The surface that this nanobody covers on its target, an enamine/imine deaminase from Mycolicibacterium neoaurum, is made of loops. It offers nonpolar side chains, exposed backbone and negatively charged glutamates.

Target sequence: MTTVNPAAIAPPMGAFSHVAILPHTSTAAYISGQIGADVTGELVSENCYEQTLQAFANIEAIVSHLDVDPSAIVKLLTLVVGTDGFTEFARARDEVFRRWYPTGRYPAHSAATVSELAAPGLKVEIEAVVALPR

Starting nanobody: QVQLQESGGGLVQAGGSLRLSCAASGSISSARAVGWYRQAPGKQRELVAAILSNGRTAYANSVKGRFTISRDNAANTVYLQMNSLKPEDTAVYYCNVIIPRGVYRGDHYWGQGTQVTVSS

Structure prediction before any mutation:
Amino acid sequence: MTTVNPAAIAPPMGAFSHVAILPHTSTAAYISGQIGADVTGELVSENCYEQTLQAFANIEAIVSHLDVDPSAIVKLLTLVVGTDGFTEFARARDEVFRRWYPTGRYPAHSAATVSELAAPGLKVEIEAVVALPR
Amino acid sequence: QVQLQESGGGLVQAGGSLRLSCAASGSISSARAVGWYRQAPGKQRELVAAILSNGRTAYANSVKGRFTISRDNAANTVYLQMNSLKPEDTAVYYCNVIIPRGVYRGDHYWGQGTQVTVSS
Repeated sequence: MTTVNPAAIAPPMGAFSHVAILPHTSTAAYISGQIGADVTGELVSENCYEQTLQAFANIEAIVSHLDVDPSAIVKLLTLVVGTDGFTEFARARDEVFRRWYPTGRYPAHSAATVSELAAPGLKVEIEAVVALPR
Repeated sequence: QVQLQESGGGLVQAGGSLRLSCAASGSISSARAVGWYRQAPGKQRELVAAILSNGRTAYANSVKGRFTISRDNAANTVYLQMNSLKPEDTAVYYCNVIIPRGVYRGDHYWGQGTQVTVSS
């Protein structure tokens, strides 16, 4: 992917790029929101930090199944629940992104806090758009 | 309310095989998952293999192709066939059953564990 941070707007003040461009020859794959549940369907923790690590691990497993790696992720959207939400998400994200994006070239990313997610105990949900080579 | 009893552990040379069994005291037909975890000294407990409620199996990457999980519903028993064993498979192996309490929450039942030791 190609990332762009136009000089006409403020530089990114976080772990994201303003624009990520899907290569012309790529197919876009849309990953449904991933939560902090493991392969058995169990929440790994009541804690947003640990649920975020698991949600990203689920995304990593999905992109690996598609024969790509996290560098093929062009867009993320993150929804976080609770008073410890965004801070705990950000801590987990920074750990994961040090491994995924060691050069600091990040996908586009929107993140927000919400009142609740679809089931009790969910603290984070992360969806992704991925570029698959033709 | 589910009691689990593992058996079949022991000492085996690298390249060898073992078959673990886990007998359950009650029906496990309603389980979200039945499976095996392992814990090596100084490490966290990790999933090895599971049978999910839809019948699909899941395996840790480190054991794929070498280990096979199965169950006998009539006997209320879960098995783990472990082939091509390596020293890094050395751990205490725990049987686990998850009975649903909510969509993403369940009650975990654990056996006492059985030691598997693989010598080089």

With each chain numbered sequentially, the site spans the target's I35 to E46 and A119 to L122. The binder meets it with R32 and A33 of CDR1, L52 and A58 of CDR2, and several residues of CDR3. All structures and binding effects here are computed, not measured. Each design is made from, and compared with, the best so far, called the parent sequence.

## Design 1: CDR3 positions 103 and 104

What V103→Y + Y104→R produces is far weaker predicted binding. In the parent, the binder's V103 only grazes the target, but its Y104 lies against the target's I35, L43, A119 and L122, and forms a backbone-to-backbone hydrogen bond with L43. The variant has no reliable pose. Putting a charge into that nonpolar patch is a likely cause, although the larger residue at 103 could also contribute.

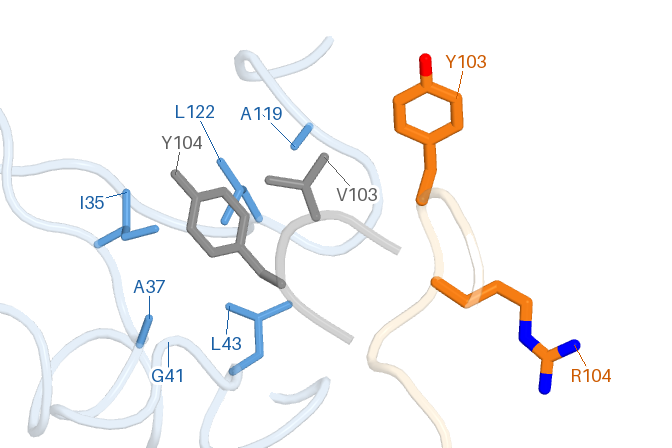
V103→Y + Y104→R laid onto the parent's pose near the target's I35, L43, A119 and L122, with old side chains gray, new ones orange and target residues blue. Throughout, dashed lines are the polar contacts of just the one model drawn; some don't hold up in repeat predictions, and the text doesn't count them.

## Design 2: CDR3 position 106

The model suggests that G106→L leaves affinity far lower than before. The binder's G106 hydrogen-bonds through its backbone to the target's E42, and with leucine there the complex cannot be placed with confidence. Glycine has no side chain and can adopt backbone angles that other residues resist, and either property may matter here.

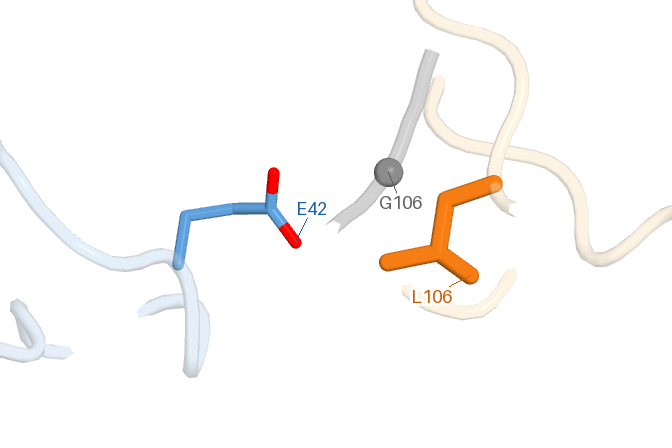
G106→L laid onto the parent's pose, beside the target's E42.

## Design 3: CDR3 position 98

With I98→H, predicted affinity falls sharply. The binder's I98 rests against the target's T40 and E42, whereas the histidine variant finds no dependable pose. Although histidine can hydrogen-bond to such polar residues, its flat ring may fit poorly where a branched hydrocarbon sat.

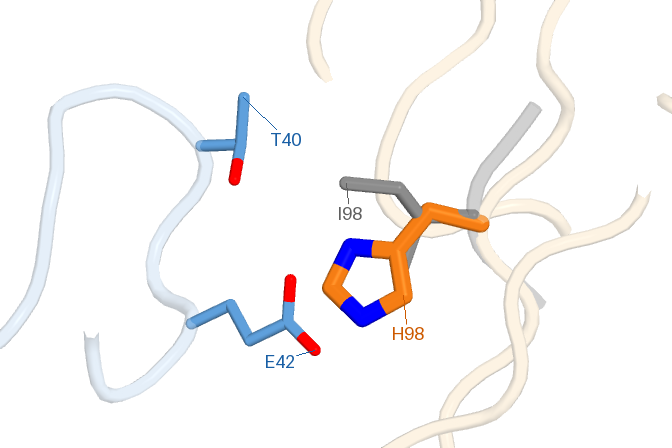
I98→H with the target's T40 and E42.

## Design 4: CDR1 position 32

Set against the parent sequence, the R32→K variant is predicted to bind better. The binder's arginine touches the target's T40 and G41 and forms a salt bridge with E42. Lysine gives up T40, keeps the other interactions and adds a hydrogen bond to the backbone of G41. The binder's H108, already hydrogen-bonded to E42, now packs against it too. The smaller charged tip seems to fit this loop more neatly, and K32 is carried forward.

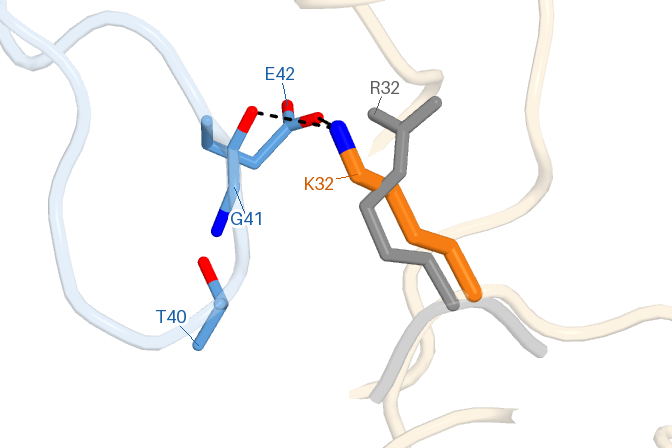
R32→K with the target's T40, G41 and E42.

## Design 5: CDR3 position 105

The predicted consequence of R105→A is greatly weakened binding. The binder's R105 forms a salt bridge with the target's E46. Alanine has neither the charge nor the reach to do so, and no convincing pose emerges. This lone mutation suggests that the arginine helps anchor CDR3.

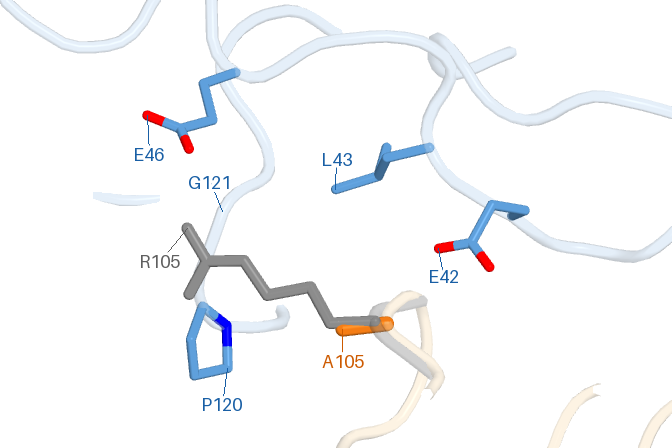
R105→A with the target's E42, L43, E46, P120 and G121.

## Design 6: CDR3 position 103

What V103→T produces is essentially unaltered binding in the model. The binder's valine brushes the target's G41, and threonine brushes G41 and A119. The two side chains are similar in shape, and a hydroxyl probably matters little where contact is so light. The parent keeps V103.

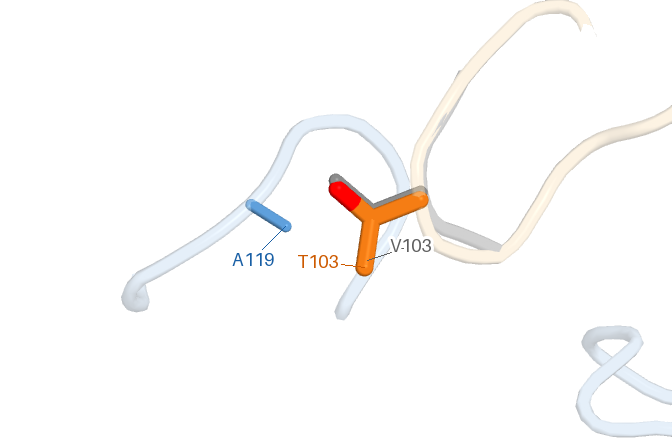
V103→T beside the target's A119.

## Design 7: CDR3 position 106

The model suggests that G106→F lowers affinity greatly. The parent's backbone hydrogen bond from G106 to the target's E42 gives way to a complex with no trustworthy pose. An aromatic ring fares like leucine, consistent with tight space or a need for glycine's flexibility.

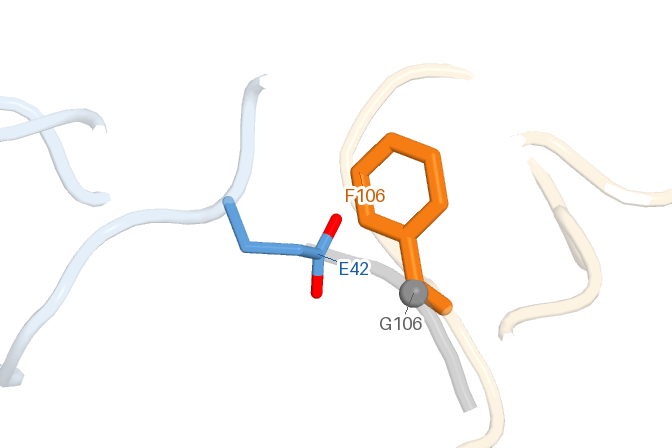
G106→F laid onto the parent's pose, next to the target's E42.

## Design 8: CDR3 positions 104 and 105

With Y104→L + R105→F, computed affinity drops steeply. The binding mode becomes uncertain, leaving no evidence that leucine can cover the target's nonpolar patch as tyrosine does. Phenylalanine cannot form the salt bridge with the target's E46. Since replacing R105 alone is already costly, this design says little about leucine at 104.

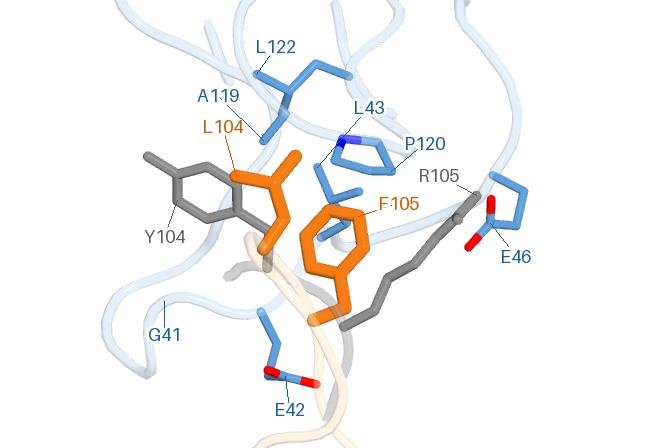
Y104→L + R105→F laid onto the parent's pose, near the target's L43, E46, A119 and L122.

## Design 9: CDR1 and CDR2

Compared with the parent sequence, the A33→T + L52→I variant has far inferior predicted binding. The binder's A33 sits against the target's T40, while its L52 lightly touches V39 and T40. The variant yields no well-defined pose. Both new side chains branch next to the backbone and might crowd this loop, but their effects cannot be separated.

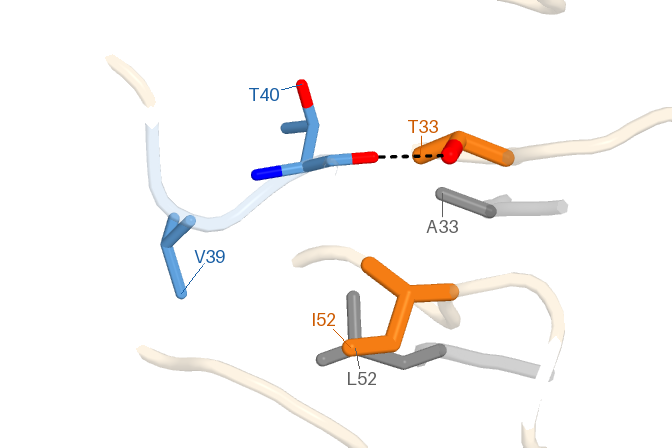
A33→T + L52→I with the target's V39 and T40.

## Design 10: CDR2 positions 54 and 58

The modelled consequence of N54→D + A58→P is strengthened binding. The binder's position 54 makes no lasting target contact as either residue, and P58 lies against the target's V39 just as alanine does. The contacts therefore do not explain the gain. Proline may stiffen the backbone or present more nonpolar surface, but neither mutation is tested alone. Both enter the parent sequence.

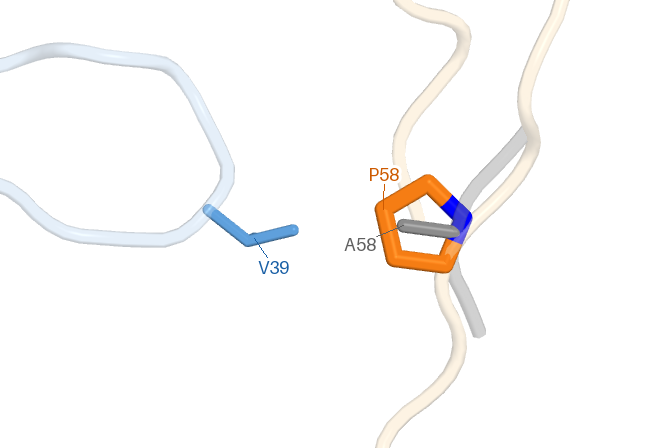
A58→P beside the target's V39.

## Design 11: CDR3 position 106

What G106→R produces is much weaker computed binding. Arginine could in principle pair with the target's E42, which the binder's glycine reaches through its backbone, yet no credible pose results. Aliphatic, aromatic and charged replacements now share an outcome, pointing to space or backbone shape as the constraint.

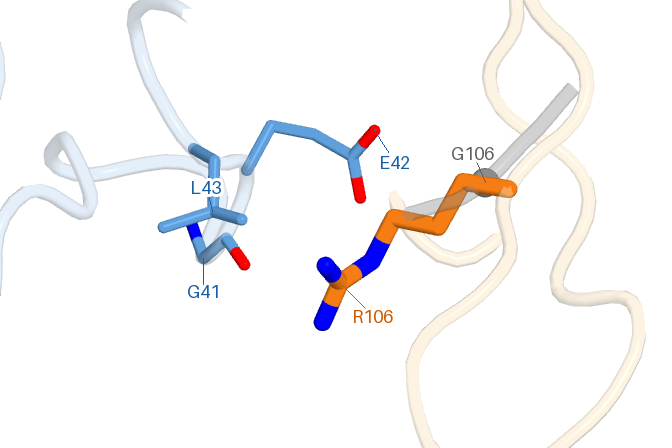
G106→R laid onto the parent's pose, near the target's G41, E42 and L43.

## Design 12: CDR3 positions 104 and 105

The model suggests that Y104→S + R105→E leaves affinity far below the parent's. The binder's Y104 here reaches the target's A37 as well as its usual nonpolar partners, a surface too broad for serine to cover. Glutamate at 105 would face the like charge of the target's E46. Either change could explain why the variant has no settled pose.

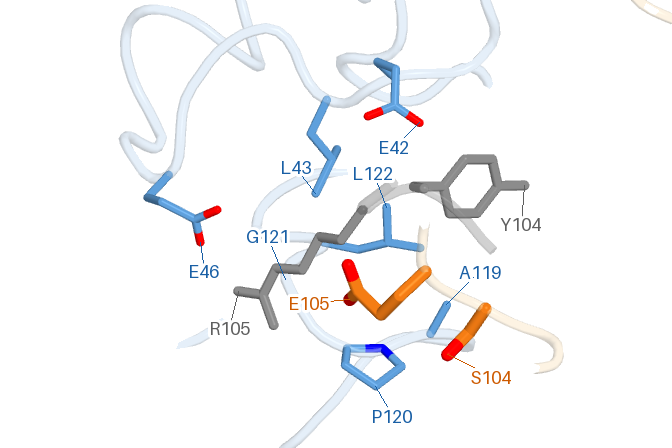
Y104→S + R105→E laid onto the parent's pose, near the target's L43, E46, A119 and L122.

## Design 13: CDR3 position 102

Through G102→E, predicted affinity rises. The binder's G102 has no consistent contact, while glutamate reaches the target's P120 and packs against it. With no salt bridge formed, the benefit plausibly comes from the side chain's carbon atoms meeting the proline ring. E102 joins the parent sequence.

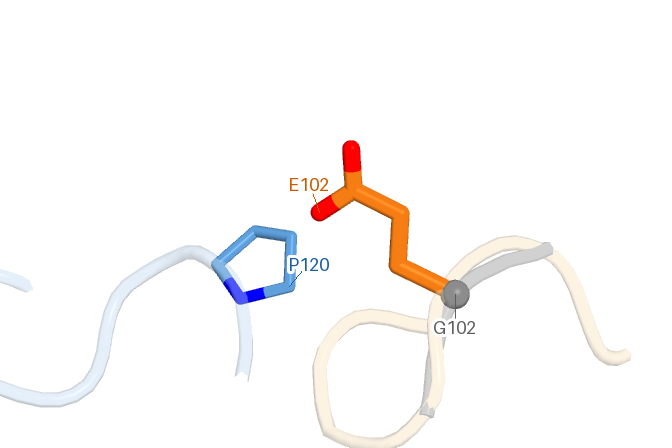
G102→E beside the target's P120.

## Design 14: CDR3 positions 104 and 105

Set against the parent sequence, the Y104→W + R105→K variant is predicted to bind less well. The binder's K105 preserves the salt bridge with the target's E46. W104 retains I35, L43, L122 and the backbone hydrogen bond, and picks up A37 and G41, but loses A119. The binder's E102 also leaves the target's P120. Conserving the chemistry keeps the pose, but the loop may shift away from A119 and P120, through either mutation or both.

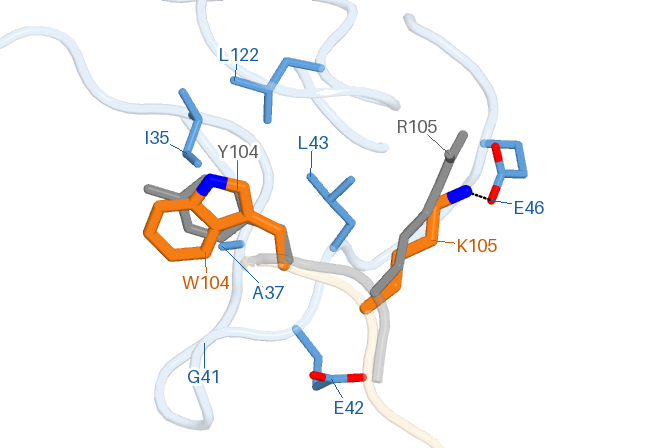
Y104→W + R105→K with the target's I35, A37, G41, L43, E46 and L122.

## Design 15: CDR2 and CDR3

The predicted consequence of P58→R + Y104→Q is severely weakened binding. The nanobody adopts a different pose. Its R58 trades proline's contact with the target's V39 for packing on L43 and hydrogen bonds to the backbones of G41 and P120. Its Q104 leaves the nonpolar patch and only skims the target's S32. The new bonds apparently cannot make up for the lost arrangement, though neither mutation can be singled out.

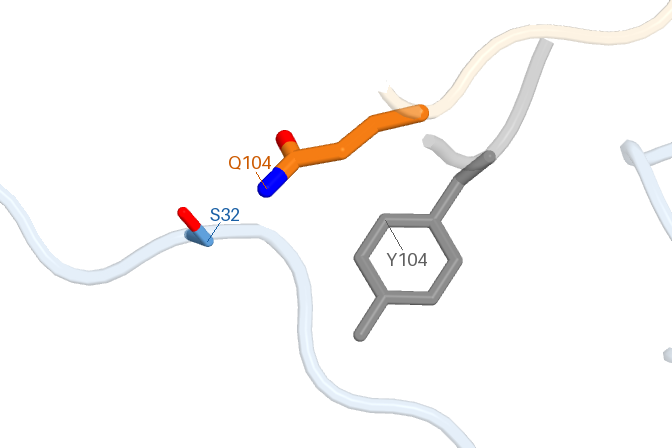
Y104→Q near the target's S32, with the old binder laid onto the new pose.

## What the predictions favor

The best overall is design 13, carrying R32→K + N54→D + A58→P + G102→E. It is predicted to bind far better than the starting nanobody, with moderate confidence in the modelled interface.

Final sequence: QVQLQESGGGLVQAGGSLRLSCAASGSISSAKAVGWYRQAPGKQRELVAAILSDGRTPYANSVKGRFTISRDNAANTVYLQMNSLKPEDTAVYYCNVIIPREVYRGDHYWGQGTQVTVSS

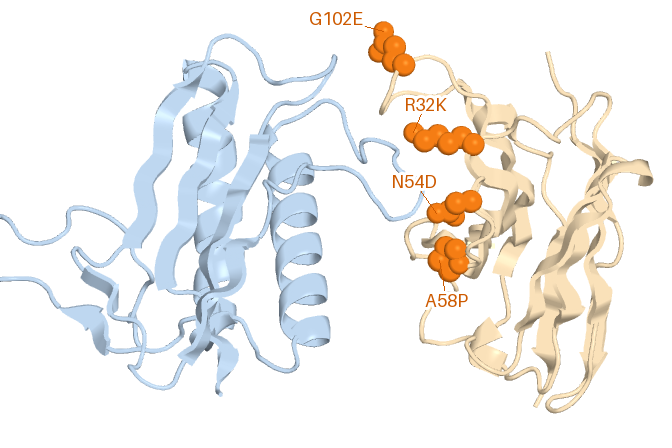
The final complex, with the target pale blue, the binder pale orange and side chains that differ from the start as orange spheres.

The predictions favor a binder that meets the target's glutamates with positive charge: lysine at 32 for E42 and arginine at 105 for E46. Around the target's E42, they also favor nonpolar isoleucine at 98 and glycine at 106, with H108 supplying a further hydrogen bond. The binder's Y104 covers the target's I35, L43, A119 and L122. Every design replacing it is predicted to bind worse, though always alongside another mutation.

At the edges, the favored design sets its compact A33 and L52 against the target's T40, P58 against V39 and E102 against P120. Its P58 is supported only together with D54, and position 103 accepts valine or threonine. The changes to avoid, by these predictions, are bulk at 106, histidine at 98, loss of the positive charge at 105, threonine at 33 combined with isoleucine at 52 and, less certainly, a small or nonaromatic polar residue at 104.